Side-chain swaps in a minibinder against a DUF2190 family protein

The target was a DUF2190 family protein: MPVQGGNAINHGVAYAGMVADGEVSNGVSKVNKGTVNIAYGLGVVSDGDDGAKLPVAASTAAQFIGVVKRELNRAYTQADVFGAVAKRDMTVETMASIWVTARVAVAKDDPVYLVVGDGTGTNQGQFSNVVGAAATLAVLIPNAKWVSTAGAGALVKISLKVGG

The starting binder was: SSSDDDEEELERLERMERHHRRSFRRAEPEFRAMGRDLQRELARVRSSSSGSGPAIAAVEAKIATLRTTYIYAVRNAPATLAMLREMRQQ

This is the structural model for those sequences.
């Protein structure tokens, strides 16, 4: 698939939390149970029957439910632009090929790790390909893989099949 | 599902397990250093005037959190992969 990007610096063809067109996906509605907005494209863990939150140091791979999806919207309010608003419903994709930011350089078919951290820092919910350490400490998500090779900080897809 | 698909999944799980082991081996010294630092902190808080029950509990909670996280970074992920591999081989 050709990359289209040179003229869309502020509005590229891909963005964090985007589900690729034409691919099958499954999302669930969850309440953002945290006290902060959750950026699109971050991973979240379960919080009660109807909720989700950013991972914390004690979070486990079994608690991972998916990636916060960015729905197409026409508004650029601060809340809508930056993520799923605290205490509101958000769509969490549980089975999808979904665009995220690679925290580190990744290669196609690398395993996916969800950053849970150590109780410091602000990297919770980011994705990598290593166990990490300290604020970037991450748990392996067995049912996910990196779809292509990308440098650190790049948008790239993960293939996500939670529960199946 | 065909036996070719099962074999590919088994190979993927095996690669993932090896990758996890390598990645954890690189991270393990930092886990151990964090544990030692917290144990030293606990000793310092305990040796101060003993009116610091909440301070002791706070450090103990950090140690419990580190232990829980270490278990899931090491034990649960490798065990889950090993179980899936055994199930596929039957």
């Amino acid at each position: 698939m050709p990359v289209q990007g040179g003229n869309a610096i502020n509005h590229g063809v891909a963005y964090a939390g985007m589900v690729a067109d034409g691919e099958v996906s499954n999302g669930v509605s969850k309440v953002n149970k945290g006290t902060v907005n959750i950026a699109y494209g971050l991973g979240v863990v379960s919080d009660g029957d109807d909720g989700a939150k950013l991972p914390v140091a004690a979070s486990t791979a079994a608690q991972f439910i998916g990636v916060v999806k960015r729905e197409l919207n026409r508004a650029y309010t601060q809340a809508d632009v930056f993520g799923a608003v605290a205490k509101r419903d958000m769509t969490v994709e549980t089975m999808a090929s979904i665009w995220v930011t690679a925290r580190v350089a990744v290669a196609k078919d690398d395993p996916v790790y969800l950053v849970v951290g150590d109780g410091t820092g602000t990297n919770q919910g980011q994705f990598s390909n290593v166990v990490g350490a300290a604020a970037t400490l991450a748990v392996l998500i067995p049912n996910a893989k990196w779809v292509s090779t990308a440098g650190a900080g790049a948008l790239v897809k993960i293939s996500l099949k939670v529960g199946g | 599902s065909s036996s070719d698909d099962d074999e590919e999944e088994l190979e993927r799980l095996e690669r993932m397990e090896r990758h996890h082991r390598r990645s954890f081996r690189r991270a393990e010294p930092e886990f151990r250093a964090m544990g030692r630092d917290l144990q030293r902190e606990l000793a310092r808080v305990r040796s101060s005037s003993s009116g610091s029950g909440p301070a002791i509990a706070a450090v103990e909670a950090k140690i419990a959190t580190l232990r829980t996280t270490y278990i899931y970074a090491v034990r649960n992920a490798p065990a889950t992969l090993a179980m899936l591999r055994e199930m596929r081989q039957q």

Nothing here was measured in a lab; every structure and every outcome is a computed prediction.

1. The binder variant M16→D/T69→A was one to drop, predicted to bind far worse than the start. M16, on the first helix, had rested against the target's P111, L140 and P142, and T69, on the second, against target L137. The variant could not be placed reliably. Burying a carboxylate among prolines and a leucine was probably costly, though shortening threonine may also have hurt.

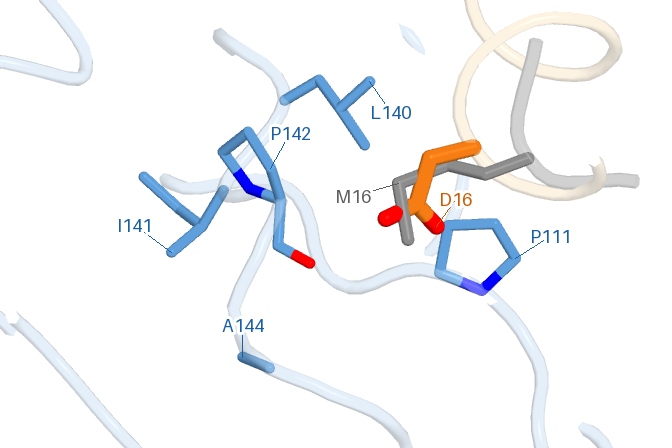
M16→D laid onto the earlier pose, with the old side chain gray, the new one orange, and target residues including P111, L140 and P142 blue. Only one of the repeated predictions is pictured each time, with dashes for its possible hydrogen bonds; a bond that most other predictions lack is treated as absent in the text.

2. The verdict on R12→F/F31→M was weaker predicted binding, so the start stayed. On the first helix, R12 had hydrogen-bonded to the backbone of target P142, whereas phenylalanine, with no side-chain donor, lay against target K145. Binder position 31 touched target L137 either way. The lost bond was a plausible cause, but neither swap was tested alone.

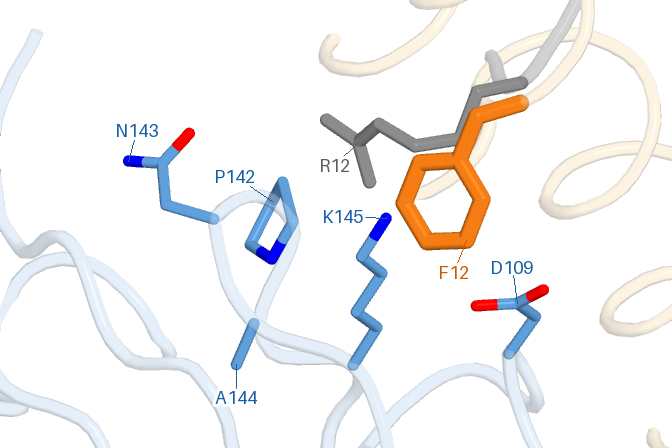
R12→F near target P142, N143 and K145.

3. Relative to the best design so far, M34→A/T69→V seemed to strongly disfavor the modelled complex and was discarded. Binder M34 had touched target D118, and T69 target L137; now no dependable arrangement emerged. Alanine gave up methionine's reach, while valine kept threonine's shape without its hydroxyl. Either loss could have mattered.

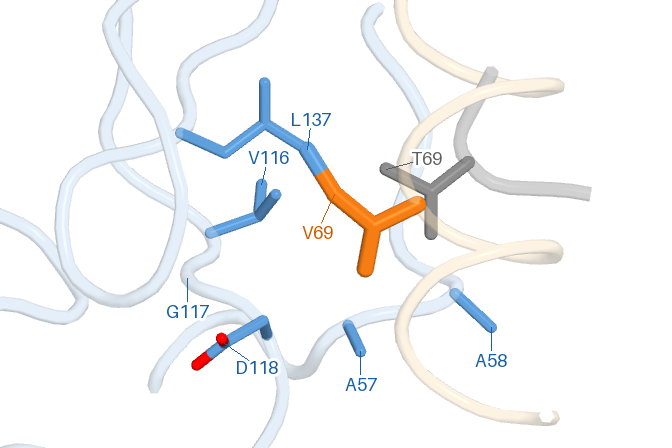
T69→V near target A57, D118 and L137.

4. Applied to this binder, H20→M/R26→E was predicted to benefit binding, and both first-helix swaps were carried forward. H20 had hydrogen-bonded to target Y113 and touched L140; methionine kept only the nonpolar L140 contact. The binder shifted, so that its H19 bonded to Y113 and its R12 met the like-charged target K145, while binder A27, F31 and L81 lost contacts with target V131, L137 and L140, respectively. Position 26 made no lasting contact before or after. Methionine may have suited the leucine, but these mixed changes did not single out a cause.

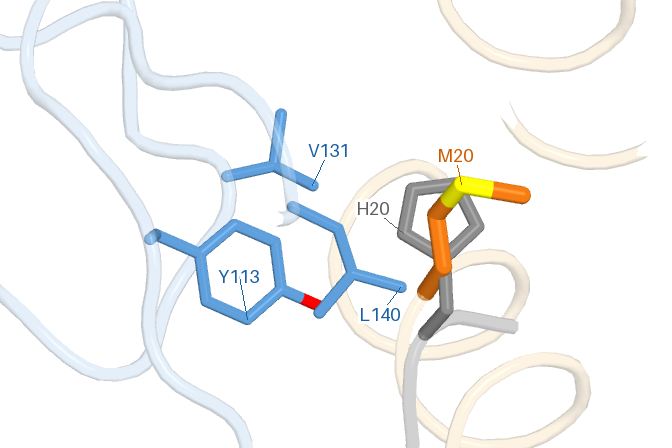
H20→M near target Y113, V131 and L140.

5. With M16→I/N76→Q, affinity was expected to fall sharply, and design 4 remained the best so far. Binder M16 had fitted against target P111, L140 and P142, and N76, on the second helix, against target V139. The new contacts were uncertain. Isoleucine is nonpolar too, but branches next to the backbone and may have fitted less well than flexible methionine. The longer amide at 76 was another possible cause.

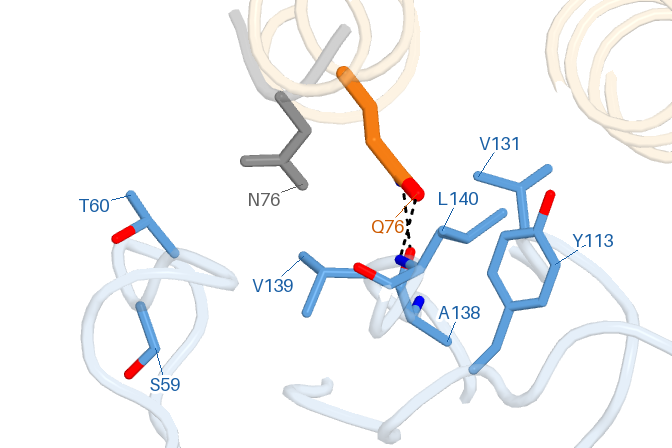
N76→Q near target S59, T60 and V139.

6. The M16→I/M20→Q variant's predicted affinity decreased steeply, and it was set aside. Both binder methionines had leaned on target L140, and without them no convincing complex appeared. Branching at one site and polarity at the other may have spoiled that nonpolar fit, although the swap shared with design 5 cast more suspicion on isoleucine.

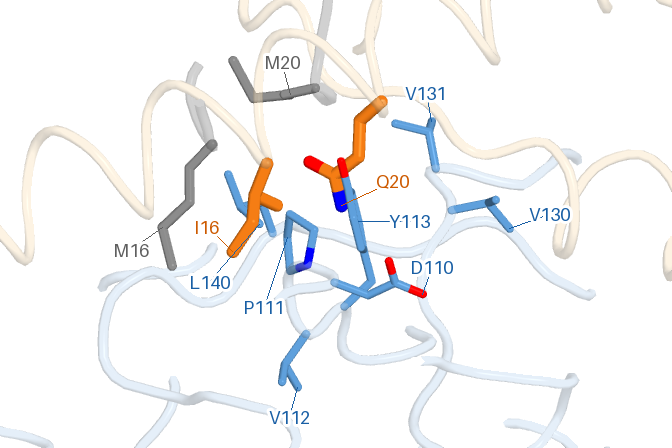
M16→I/M20→Q laid onto the earlier pose, near target P111, Y113 and L140.

7. The H19→I/M87→L variant was dropped, with far worse computed binding. Binder H19 had lain against target P111 and Y113 while hydrogen-bonding to Y113 and the N129 backbone. Binder M87, late in the second helix, had touched target P142. The variant found no clear placement. An isoleucine side chain cannot make histidine's bonds, which suggested a cause without clearing the leucine.

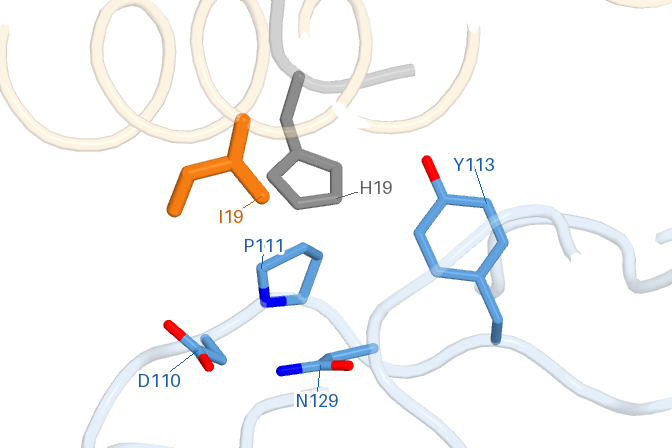
H19→I near target P111, Y113 and N129.

8. For H19→A/T65→Y, the prediction read much weaker binding, so design 4 stood. Alanine removed the ring that had met target P111, Y113 and N129. On the second helix, tyrosine added bulk where binder T65 had only grazed target D118. With no trustworthy structure to inspect, a need for histidine at 19 remained an inference, consistent with both replacements.

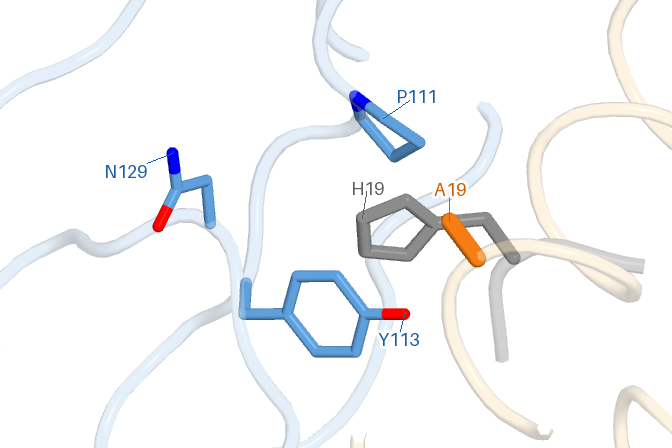
H19→A laid onto the earlier pose, near target P111, Y113 and N129.

9. Relative to the best design so far, M20→Q/N76→Q seemed to favor the modelled complex, and both swaps were kept. Binder Q20 exchanged the contact with target L140 for a hydrogen bond to Y113, which binder H19 gave up. Where N76 had touched target V139, Q76 bonded to the backbone of target A57 and S59. Binder A27 also regained target V131, and binder L84 gained target L140. Glutamine's extra methylene plausibly brought its amide within reach of that loop backbone, but the gain belonged to the pair. Each glutamine had earlier fared badly beside M16→I, pointing further toward isoleucine.

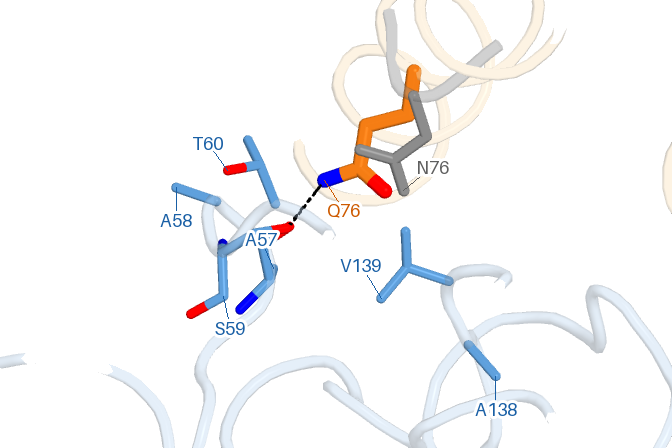
N76→Q near target A57, S59 and V139.

10. Applied to design 9, M16→I/S47→R was predicted to be very detrimental to binding and was rejected. Binder S47, on the first helix, had no persistent target contact, whereas M16 had still covered target P111, L140 and P142. All three designs carrying I16 had now failed to settle on the target, each with a different partner swap. This suggested that the patch needed methionine's shape as well as its nonpolar character.

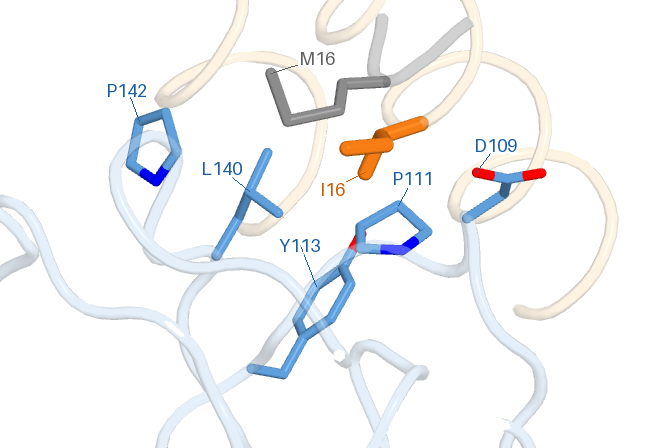
M16→I laid onto the earlier pose, near target P111, L140 and P142.

11. With T65→M/M83→Q, expected affinity fell a long way, and neither swap was kept. On the second helix, T65 had met target D118, and M83 target A61 and P142. The variant's placement was unresolved. A long nonpolar chain may have suited the aspartate poorly, or a polar amide may have been unwelcome against alanine and proline.

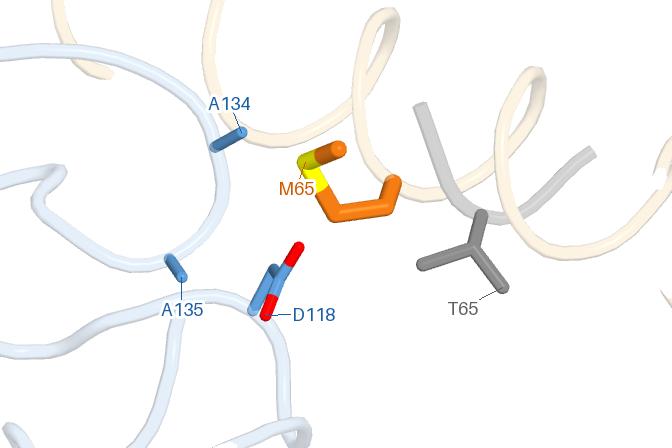
T65→M laid onto the earlier pose, near target D118, A134 and A135.

12. The Y72→L/T80→V variant's computed affinity decreased greatly, leaving design 9 in place. Here the contacts of both second-helix swaps could be followed. Y72 had covered target A57 and A58, while leucine touched A58 and T60. T80 had sat against target L140, which valine merely brushed, and binder F31 picked up target L137. Losing the broad ring or loosening the L140 contact may have hurt, but such modest changes did not fully explain so large a fall.

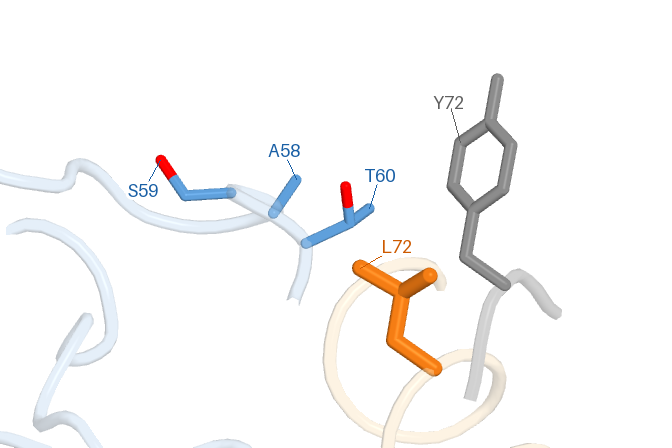
Y72→L, with the old binder laid onto the new pose, near target A58, S59 and T60.

13. The T65→R/Q76→L variant was one to discard, predicted to bind far worse. Leucine could not reproduce Q76's hydrogen bonds to the backbone of target A57 and S59, a likely liability. Arginine at binder position 65 might in principle have paired with target D118, but there was no reliable complex to support that idea.

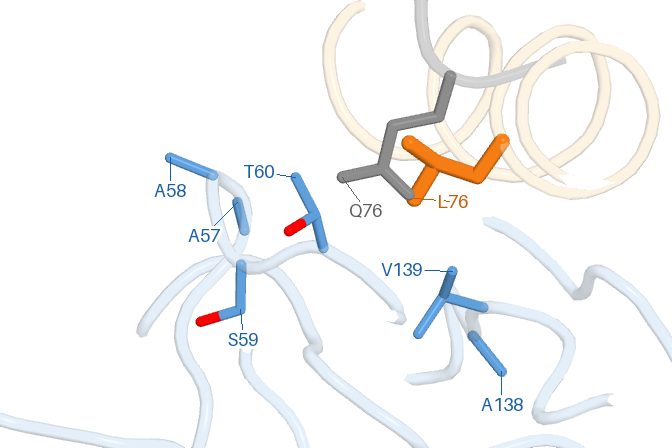
Q76→L laid onto the earlier pose, near target A57, S59 and V139.

14. The call on S23→Y/Q76→I was much poorer predicted binding, and it was not carried forward. Small S23, on the first helix, had nestled against target V131 and bonded to its backbone, while Q76 had bonded to the backbone of target A57 and S59. No firm arrangement remained. Tyrosine may have crowded the first site, and isoleucine offered no polar group for the second.

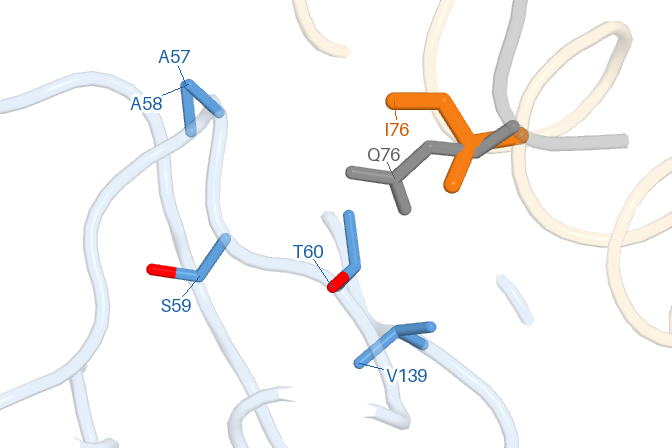
Q76→I laid onto the earlier pose, near target A57, S59 and V139.

15. Relative to the best design so far, S23→F/L84→F seemed to heavily disfavor the modelled complex and was dropped. Binder position 23 lost its hydroxyl beside target V131, and a rigid ring replaced L84, on the second helix, against target L140 and P142. The new contacts could not be established. Both aromatic replacements of S23 were consistent with a cramped site, though neither came alone.

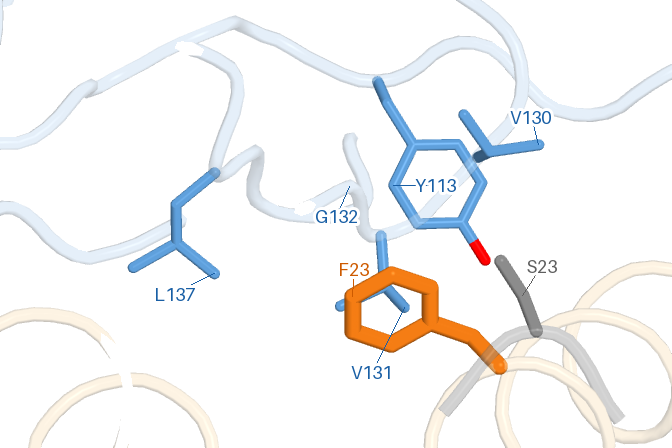
S23→F laid onto the earlier pose, near target Y113, V131 and G132.

The best design overall was design 9, which differed from the start by H20→Q/R26→E/N76→Q and was predicted to bind far better, with a confidently modelled interface: SSSDDDEEELERLERMERHQRRSFREAEPEFRAMGRDLQRELARVRSSSSGSGPAIAAVEAKIATLRTTYIYAVRQAPATLAMLREMRQQ

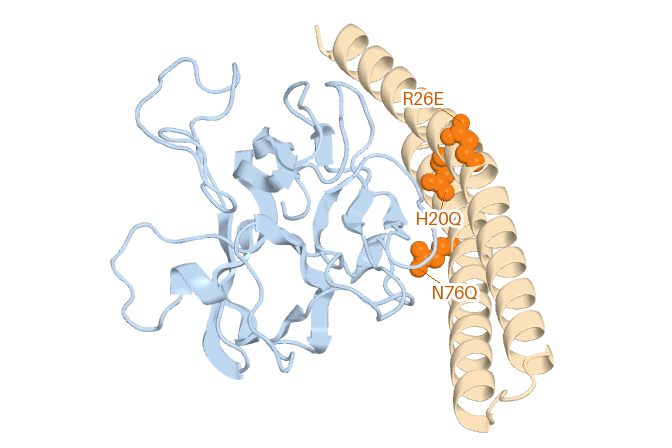
The whole final complex, with the target pale blue, the binder pale orange, and H20→Q/R26→E/N76→Q as orange spheres.

For this target, the predictions favored a binder that covered the nonpolar patch at P111, L140 and P142 and hydrogen-bonded to the surrounding loops. On the binder's first helix, that meant flexible methionine at 16, plus arginine at 12, histidine at 19 and small serine at 23 to reach the backbone of target P142, N129 and V131, respectively. Position 20 accepted several side chains, and the best design used glutamine to bond to target Y113.

On the second helix, they favored glutamine at 76 for the backbone of target A57 and S59, tyrosine at 72, compact threonines at 65, 69 and 80, and nonpolar M83, L84 and M87 around target P142. They argued against aspartate or isoleucine at binder position 16, aromatic bulk at 23, and nonpolar replacements at 12, 19 and 76. Because the swaps always came in pairs, each preference remained an inference, with methionine at 16 the best supported.